Student: The target is an archaeal ParB/Sulfiredoxin domain-containing protein.

Target sequence: MWGDESVSLVPVEWLKAHEEVRVRGRDKLLEMTKKWGGFTKPLIVDKKTGSLLDGHHRHSVACLLNLNSVPAICVDYFSDESIIVETWPNSELEEISKKDVVDMSMSGELYPPKTSRHIFSYDIPPIFISLDALR

Starting minibinder: MIKLDAKKIRKAFIKDAKKDLKEEPGLDSEDLVEYFFADNPDLHGAGVERIIELEDFFIKELSDVDFSNVLQSIIKVLESDEFLDKFEKYVNQ

Folding the sequences together gives this model.
Amino acid sequence: MWGDESVSLVPVEWLKAHEEVRVRGRDKLLEMTKKWGGFTKPLIVDKKTGSLLDGHHRHSVACLLNLNSVPAICVDYFSDESIIVETWPNSELEEISKKDVVDMSMSGELYPPKTSRHIFSYDIPPIFISLDALR
Amino acid sequence: MIKLDAKKIRKAFIKDAKKDLKEEPGLDSEDLVEYFFADNPDLHGAGVERIIELEDFFIKELSDVDFSNVLQSIIKVLESDEFLDKFEKYVNQ
Repeated sequence: MWGDESVSLVPVEWLKAHEEVRVRGRDKLLEMTKKWGGFTKPLIVDKKTGSLLDGHHRHSVACLLNLNSVPAICVDYFSDESIIVETWPNSELEEISKKDVVDMSMSGELYPPKTSRHIFSYDIPPIFISLDALR
Repeated sequence: MIKLDAKKIRKAFIKDAKKDLKEEPGLDSEDLVEYFFADNPDLHGAGVERIIELEDFFIKELSDVDFSNVLQSIIKVLESDEFLDKFEKYVNQ
């Protein structure tokens, strides 16, 4: 159940993306992050591999700002059966598994935007973590 | 603090959603909410904590149920009496 997980700061260099960001959305998030001075949502990451499950735009923003860490919820991706991954309706892939996500994150390549869609059964309330805390 | 106008915010959101989808067809409702609040980080002087709360409110109210027709789905929700009633009570609490 989600209530046992807490937001922690994880190293940016440990995170492994599996999907391209949309530049327009990334740039808007960058400007908002700078204006507000912090992150408003945690990333979601597999605790065993560092594979990103949610938060690719926030990860990209952290890289552009040269941050050392990001706020993240670390899950046991393969053990948590409540976490579902599927393809988006118009993606090039017909199916996607958790193994496919992690394999892509380890490959050094990226799916196109809007390929994978993660569904979490828990409510993730908004946060505020200052950029100063992430440097 | 400045009193927020629910009908004005709703109108601005729908206007921005139409523009954003025209420029980038494939955005879902969460993208559109995030774009709106990123483009309006001050939202009439509401303050950062209030903007974060409003963003979360919109994301939850516009949960993605029909990816094939995002614009019609969000307008159906936002223009409903139920939404407006809920939002007017929420926006200045």

Tutor: All structures and binding effects here are predicted by computation, not measured in a laboratory.

Student: What does G47->W do? The binder's G47, in helix 3, only grazes target W36.

Tutor: The variant ranks far lower, and the model cannot place it reliably. There is probably no room for an indole ring here.

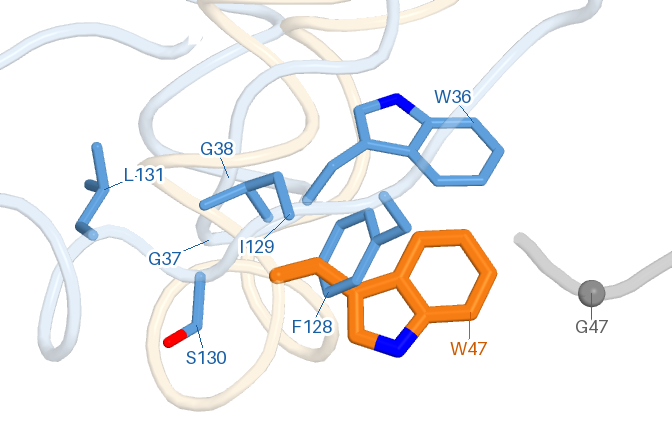
G47->W is overlaid on the parent's pose near target W36 and F128, with the old side chain gray, the new one orange and target residues blue. These views use one predicted model apiece and draw its polar contacts as dashes; the discussion ignores those that don't recur across predictions.

Student: What about Y35->W/F67->Q? Y35 in helix 2 lies against target R24, G25 and K28, hydrogen-bonding to the G25 backbone. Loop residue F67 rests on target W88 and R117.

Tutor: The prediction is essentially level, so the parent sequence stays. W35 keeps those neighbors without the hydrogen bond, and Q67 meets target W88 and P89. Both seem tolerated, unless their effects cancel.

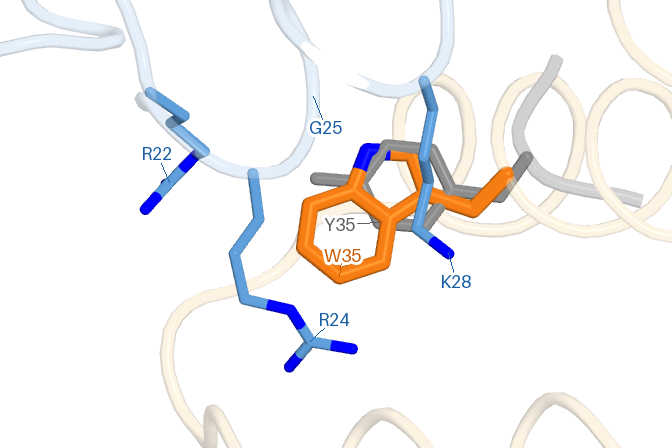
Y35->W is shown with target R22, R24, G25 and K28.

Student: And E24->R/V48->S/I59->K? E24 forms salt bridges with target R22 and R24, V48 touches target W36, and I59 brushes target K41.

Tutor: This one is far less likely to bind, by the model, and has no dependable placement. Positive charges facing arginine and lysine could be responsible, as could the lost hydrophobic contact.

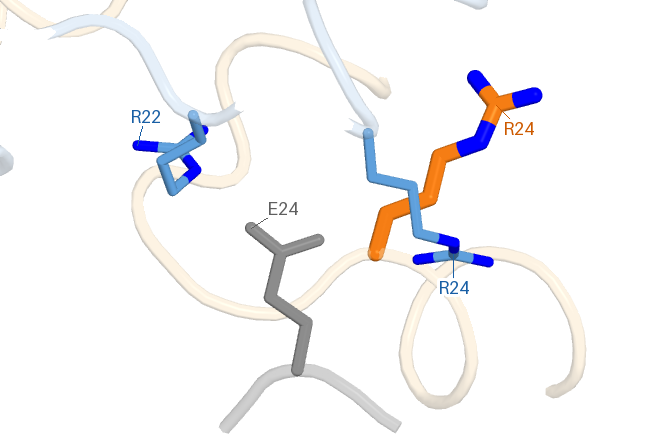
E24->R is overlaid on the parent's pose beside target R22 and R24.

Student: How does P41->S/D64->N/F67->Q fare? P41 in helix 3 touches target K35, D64 has no lasting contact, and F67 lies against target W88 and R117.

Tutor: It ranks higher and becomes the parent sequence. S41 hydrogen-bonds to target K35 and, through backbone, to W36. Q67 meets target W88 and P89, while N64 stays clear. Serine's polar contacts plausibly help, but no substitution is isolated.

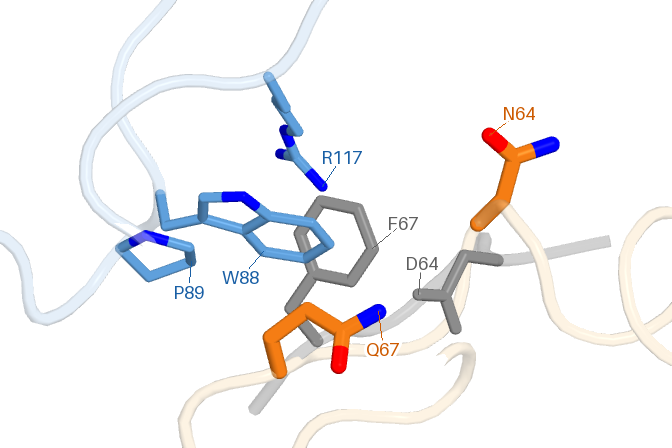
F67->Q and D64->N are shown with target W88, P89 and R117.

Student: Next is D28->N/E30->A/K60->L. D28 touches target W88, both acids pair with target K114, and K60 in helix 4 pairs with target D123.

Tutor: The ranking hardly moves, and the parent sequence stands. Those salt bridges go, but N28 still touches target W88 and K114, and A30 meets W88. The binder's E34 now pairs with K114, perhaps compensating.

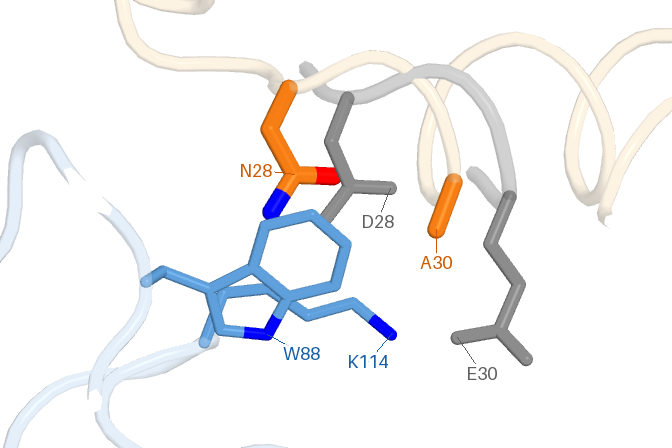
D28->N and E30->A are shown with target W88 and K114.

Student: What of E24->D/F37->I/D39->Q? E24 pairs with target R24, F37 skims target M32, and D39 pairs with target K28.

Tutor: The modelled interface deteriorates sharply. D24 switches to target R22, I37 remains peripheral, and Q39 offers K28 a hydrogen bond in place of a salt bridge. A shorter acid and a lost charge may both suit this basic patch poorly.

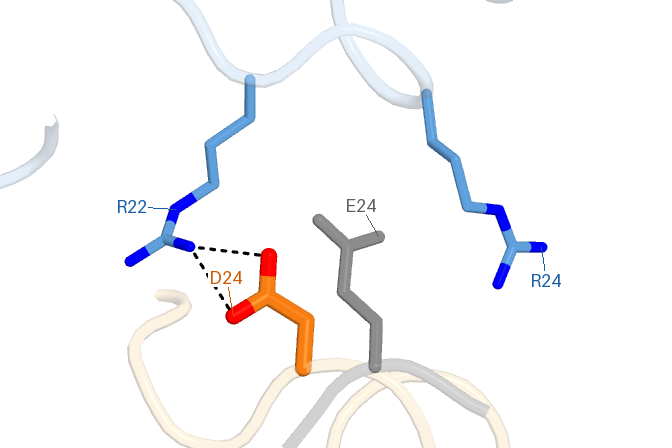
E24->D is shown with target R22 and R24.

Student: Suppose we take D28->N alone, at the loop position touching target W88 and salt-bridged to K114.

Tutor: It comes out ahead in the prediction and is carried forward. N28 keeps both neighbors without the salt bridge, while the binder's D31 nestles against K114 and E34 pairs with it. Perhaps removing one of several crowded acids lets the others settle.

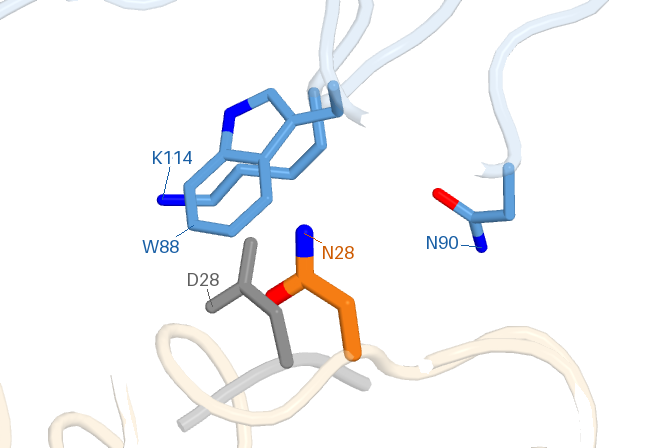
D28->N is shown with target W88, N90 and K114.

Student: And E24->R/G26->A/K60->F? E24 pairs with target R24, G26 makes a backbone hydrogen bond with target R22, and K60 pairs with target D123.

Tutor: It is far inferior by the score, with no trustworthy binding position. Both variants carrying E24->R behave this way, suggesting charge repulsion, though alanine could also strain the loop and phenylalanine cannot form a salt bridge.

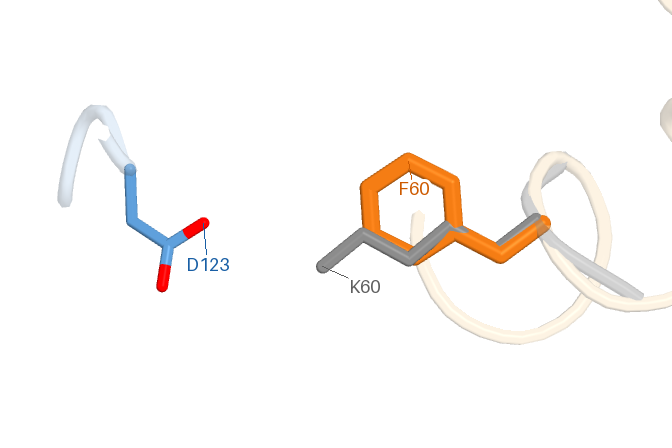
K60->F is overlaid on the parent's pose beside target D123.

Student: What happens with D20->E/I51->G? D20 in helix 1 pairs with target R24, and loop residue I51 leans on target W36.

Tutor: The modelled interface improves, giving a new parent sequence. E20 reaches both R24 and K28 on the target. G51 only grazes target P126, but the binder's H44 gains a hydrogen bond to target T40, and E53 meets P126. Longer reach, a freer loop or both could explain it.

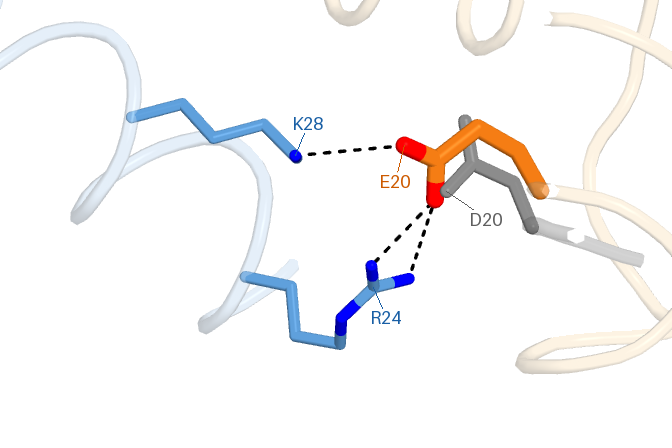
D20->E is shown with target R24 and K28.

Student: How about D39->E, where helix 2 makes a salt bridge with target K28?

Tutor: The variant ranks about the same and is not kept. E39 preserves the salt bridge, so either length of acid seems to serve.

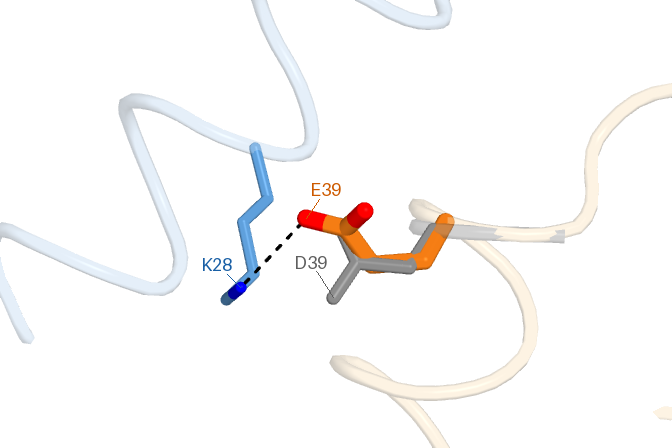
D39->E is shown with target K28.

Student: And E53->W? That loop glutamate rests against target P126.

Tutor: The prediction is much the same, so E53 stays. W53 spreads across target K41, P125 and P126, but the salt bridges from binder E55 to target K41 and binder K60 to target D123 disappear. Gains and losses may cancel.

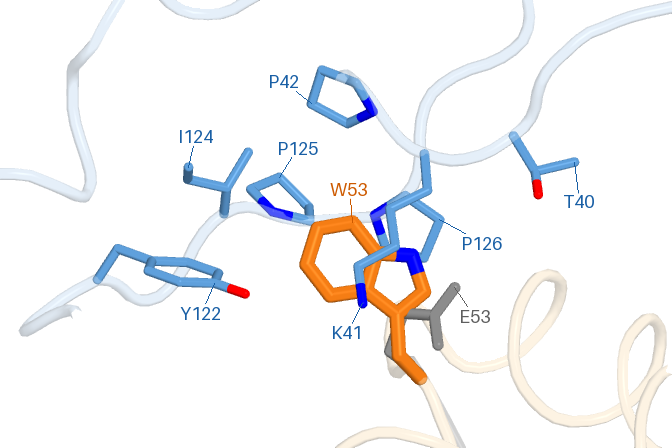
E53->W is shown with target K41, P125, P126 and their neighbors.

Student: What does E30->A do alone? E30 in helix 2 touches target W88 and pairs with K114.

Tutor: The ranking holds steady, as does the parent sequence. A30 still touches W88, and the binder's D31 and E34 presumably satisfy K114. This hints that K60->L offset the benefit of D28->N earlier, though it is never tested alone.

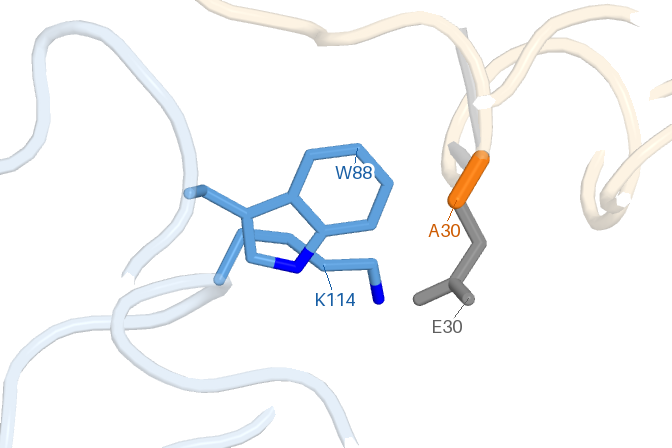
E30->A is shown with target W88 and K114.

Student: What about D39->K, at the aspartate paired with target K28?

Tutor: It ranks lower. K39 puts a positive charge beside K28, and salt bridges to target K35 and K41 are lost elsewhere. Since glutamate is tolerated, charge appears to matter more than length here.

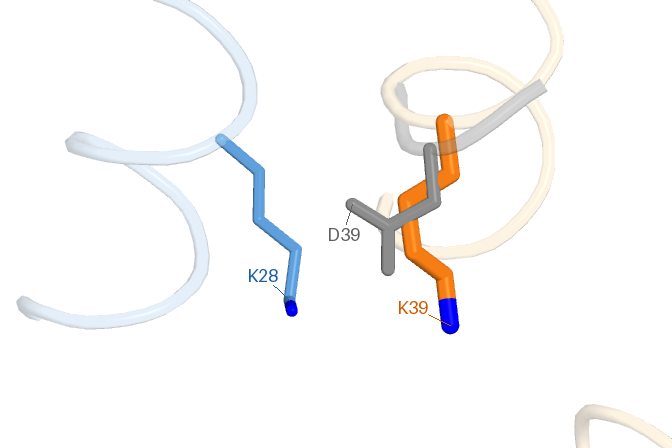
D39->K is shown with target K28.

Student: Now N28->D/S41->P/V91->L. N28 touches target W88 and K114, S41 contacts target M32 and hydrogen-bonds to K35 and W36, and V91 has no lasting contact.

Tutor: This comes out behind in the prediction. D28 regains its salt bridge to K114 as binder E34 loses its own. P41 keeps the backbone bond to W36 but loses the hydrogen bond to K35, and L91 stays clear. The result fits the earlier preference for N28, though proline may contribute.

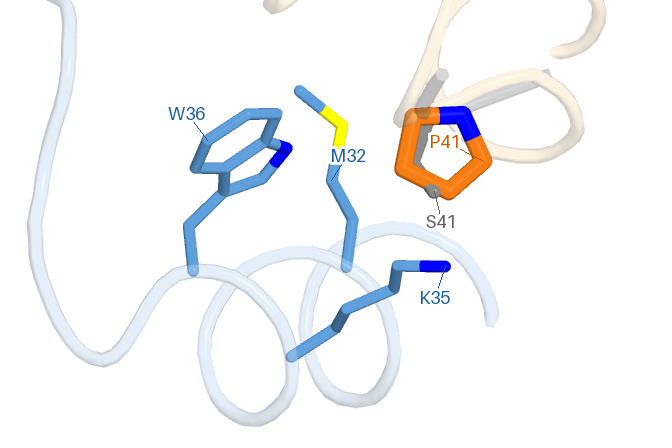
S41->P is shown with target M32, K35 and W36.

Student: And E20->K/D31->T/A38->L? E20 pairs with target R24 and K28, D31 with target R22 and K114, and A38 touches K28.

Tutor: By the model, it is much less likely to bind. K20 loses contact and T31 only skims its partners, although L38 reaches target K28, L29 and M32. The extra hydrophobic contact probably cannot replace those salt bridges, and the bulk itself may intrude.

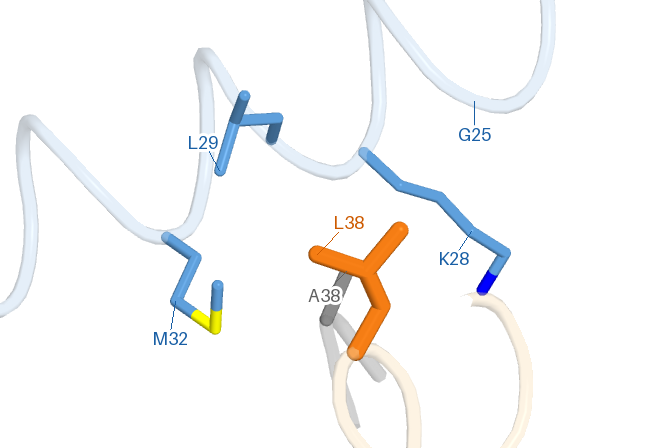
A38->L is shown with target G25, K28, L29 and M32.

Student: What of E20->P/E24->L/F37->H? Both glutamates pair with target R24, E20 also with K28, and F37 brushes target M32.

Tutor: It ranks far lower, and no reliable complex emerges. Target R24 is deprived of these acidic partners, and proline may disrupt helix 1, but the causes cannot be separated.

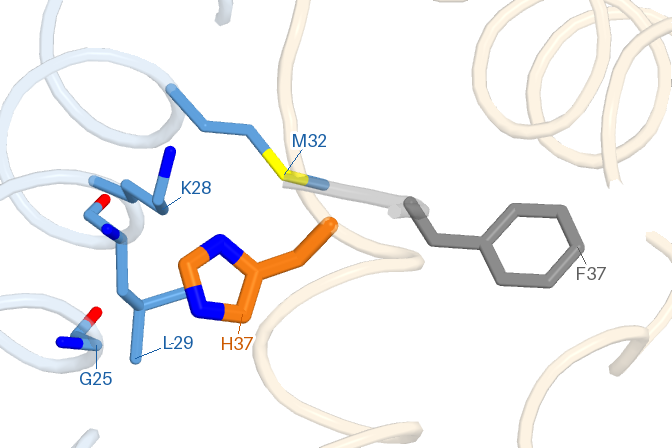
F37->H is overlaid on the parent's pose near target G25, K28, L29 and M32.

Student: And E34->W? E34 in helix 2 forms a salt bridge with target K114.

Tutor: The modelled interface deteriorates greatly. W34 lies against target H57 instead. Either the lost charge or the added bulk could account for it.

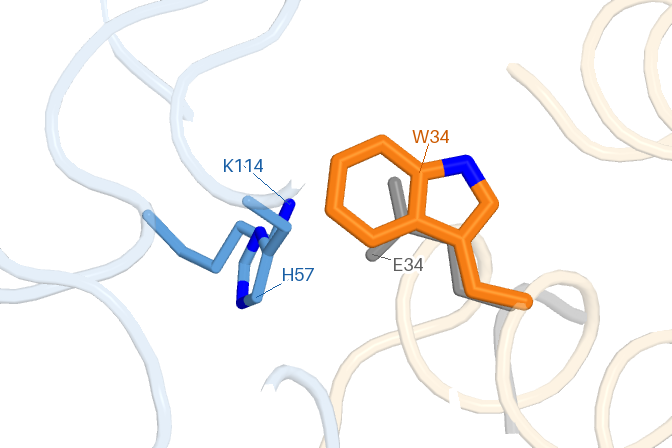
E34->W is shown with target H57 and K114.

Student: Which design is best overall?

Tutor: The one carrying D20->E/D28->N/P41->S/I51->G/D64->N/F67->Q. It ranks far higher than the start, and its interface is predicted with confidence.

Final sequence: MIKLDAKKIRKAFIKDAKKELKEEPGLNSEDLVEYFFADNSDLHGAGVERGIELEDFFIKELSNVDQSNVLQSIIKVLESDEFLDKFEKYVNQ

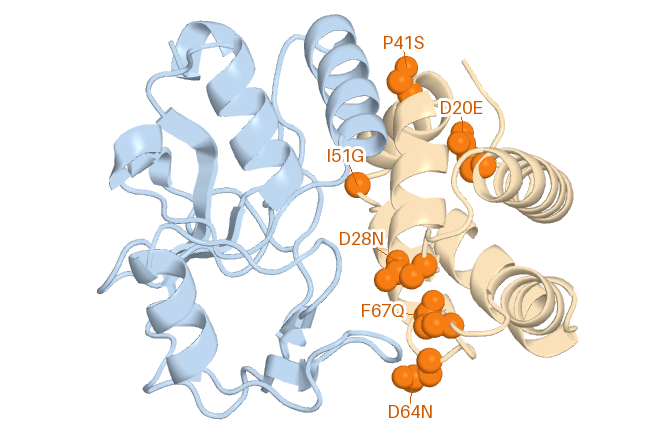
The final complex shows the target in pale blue, the binder in pale orange and the side chains that differ from the start as orange spheres.

Student: What does this target want from a binder?

Tutor: The predictions favor well-placed acids facing its basic residues: binder E20 and E24 at target R24, D31 at R22 and K114, E34 at K114, and either acid at position 39 for K28. Single substitutions support positions 34 and 39; the others are inferred from combined changes. Not every salt bridge helps, since neutral asparagine is preferred at binder position 28 and E30 is dispensable.

Around this core, the best design has aromatic Y35 against target R24, G25 and K28, small polar S41 by target K35 and W36, and Q67 by target W88. The predictions argue against positive charges facing the basic patch, removing several of its acidic partners together, and tryptophan at binder position 34 or 47.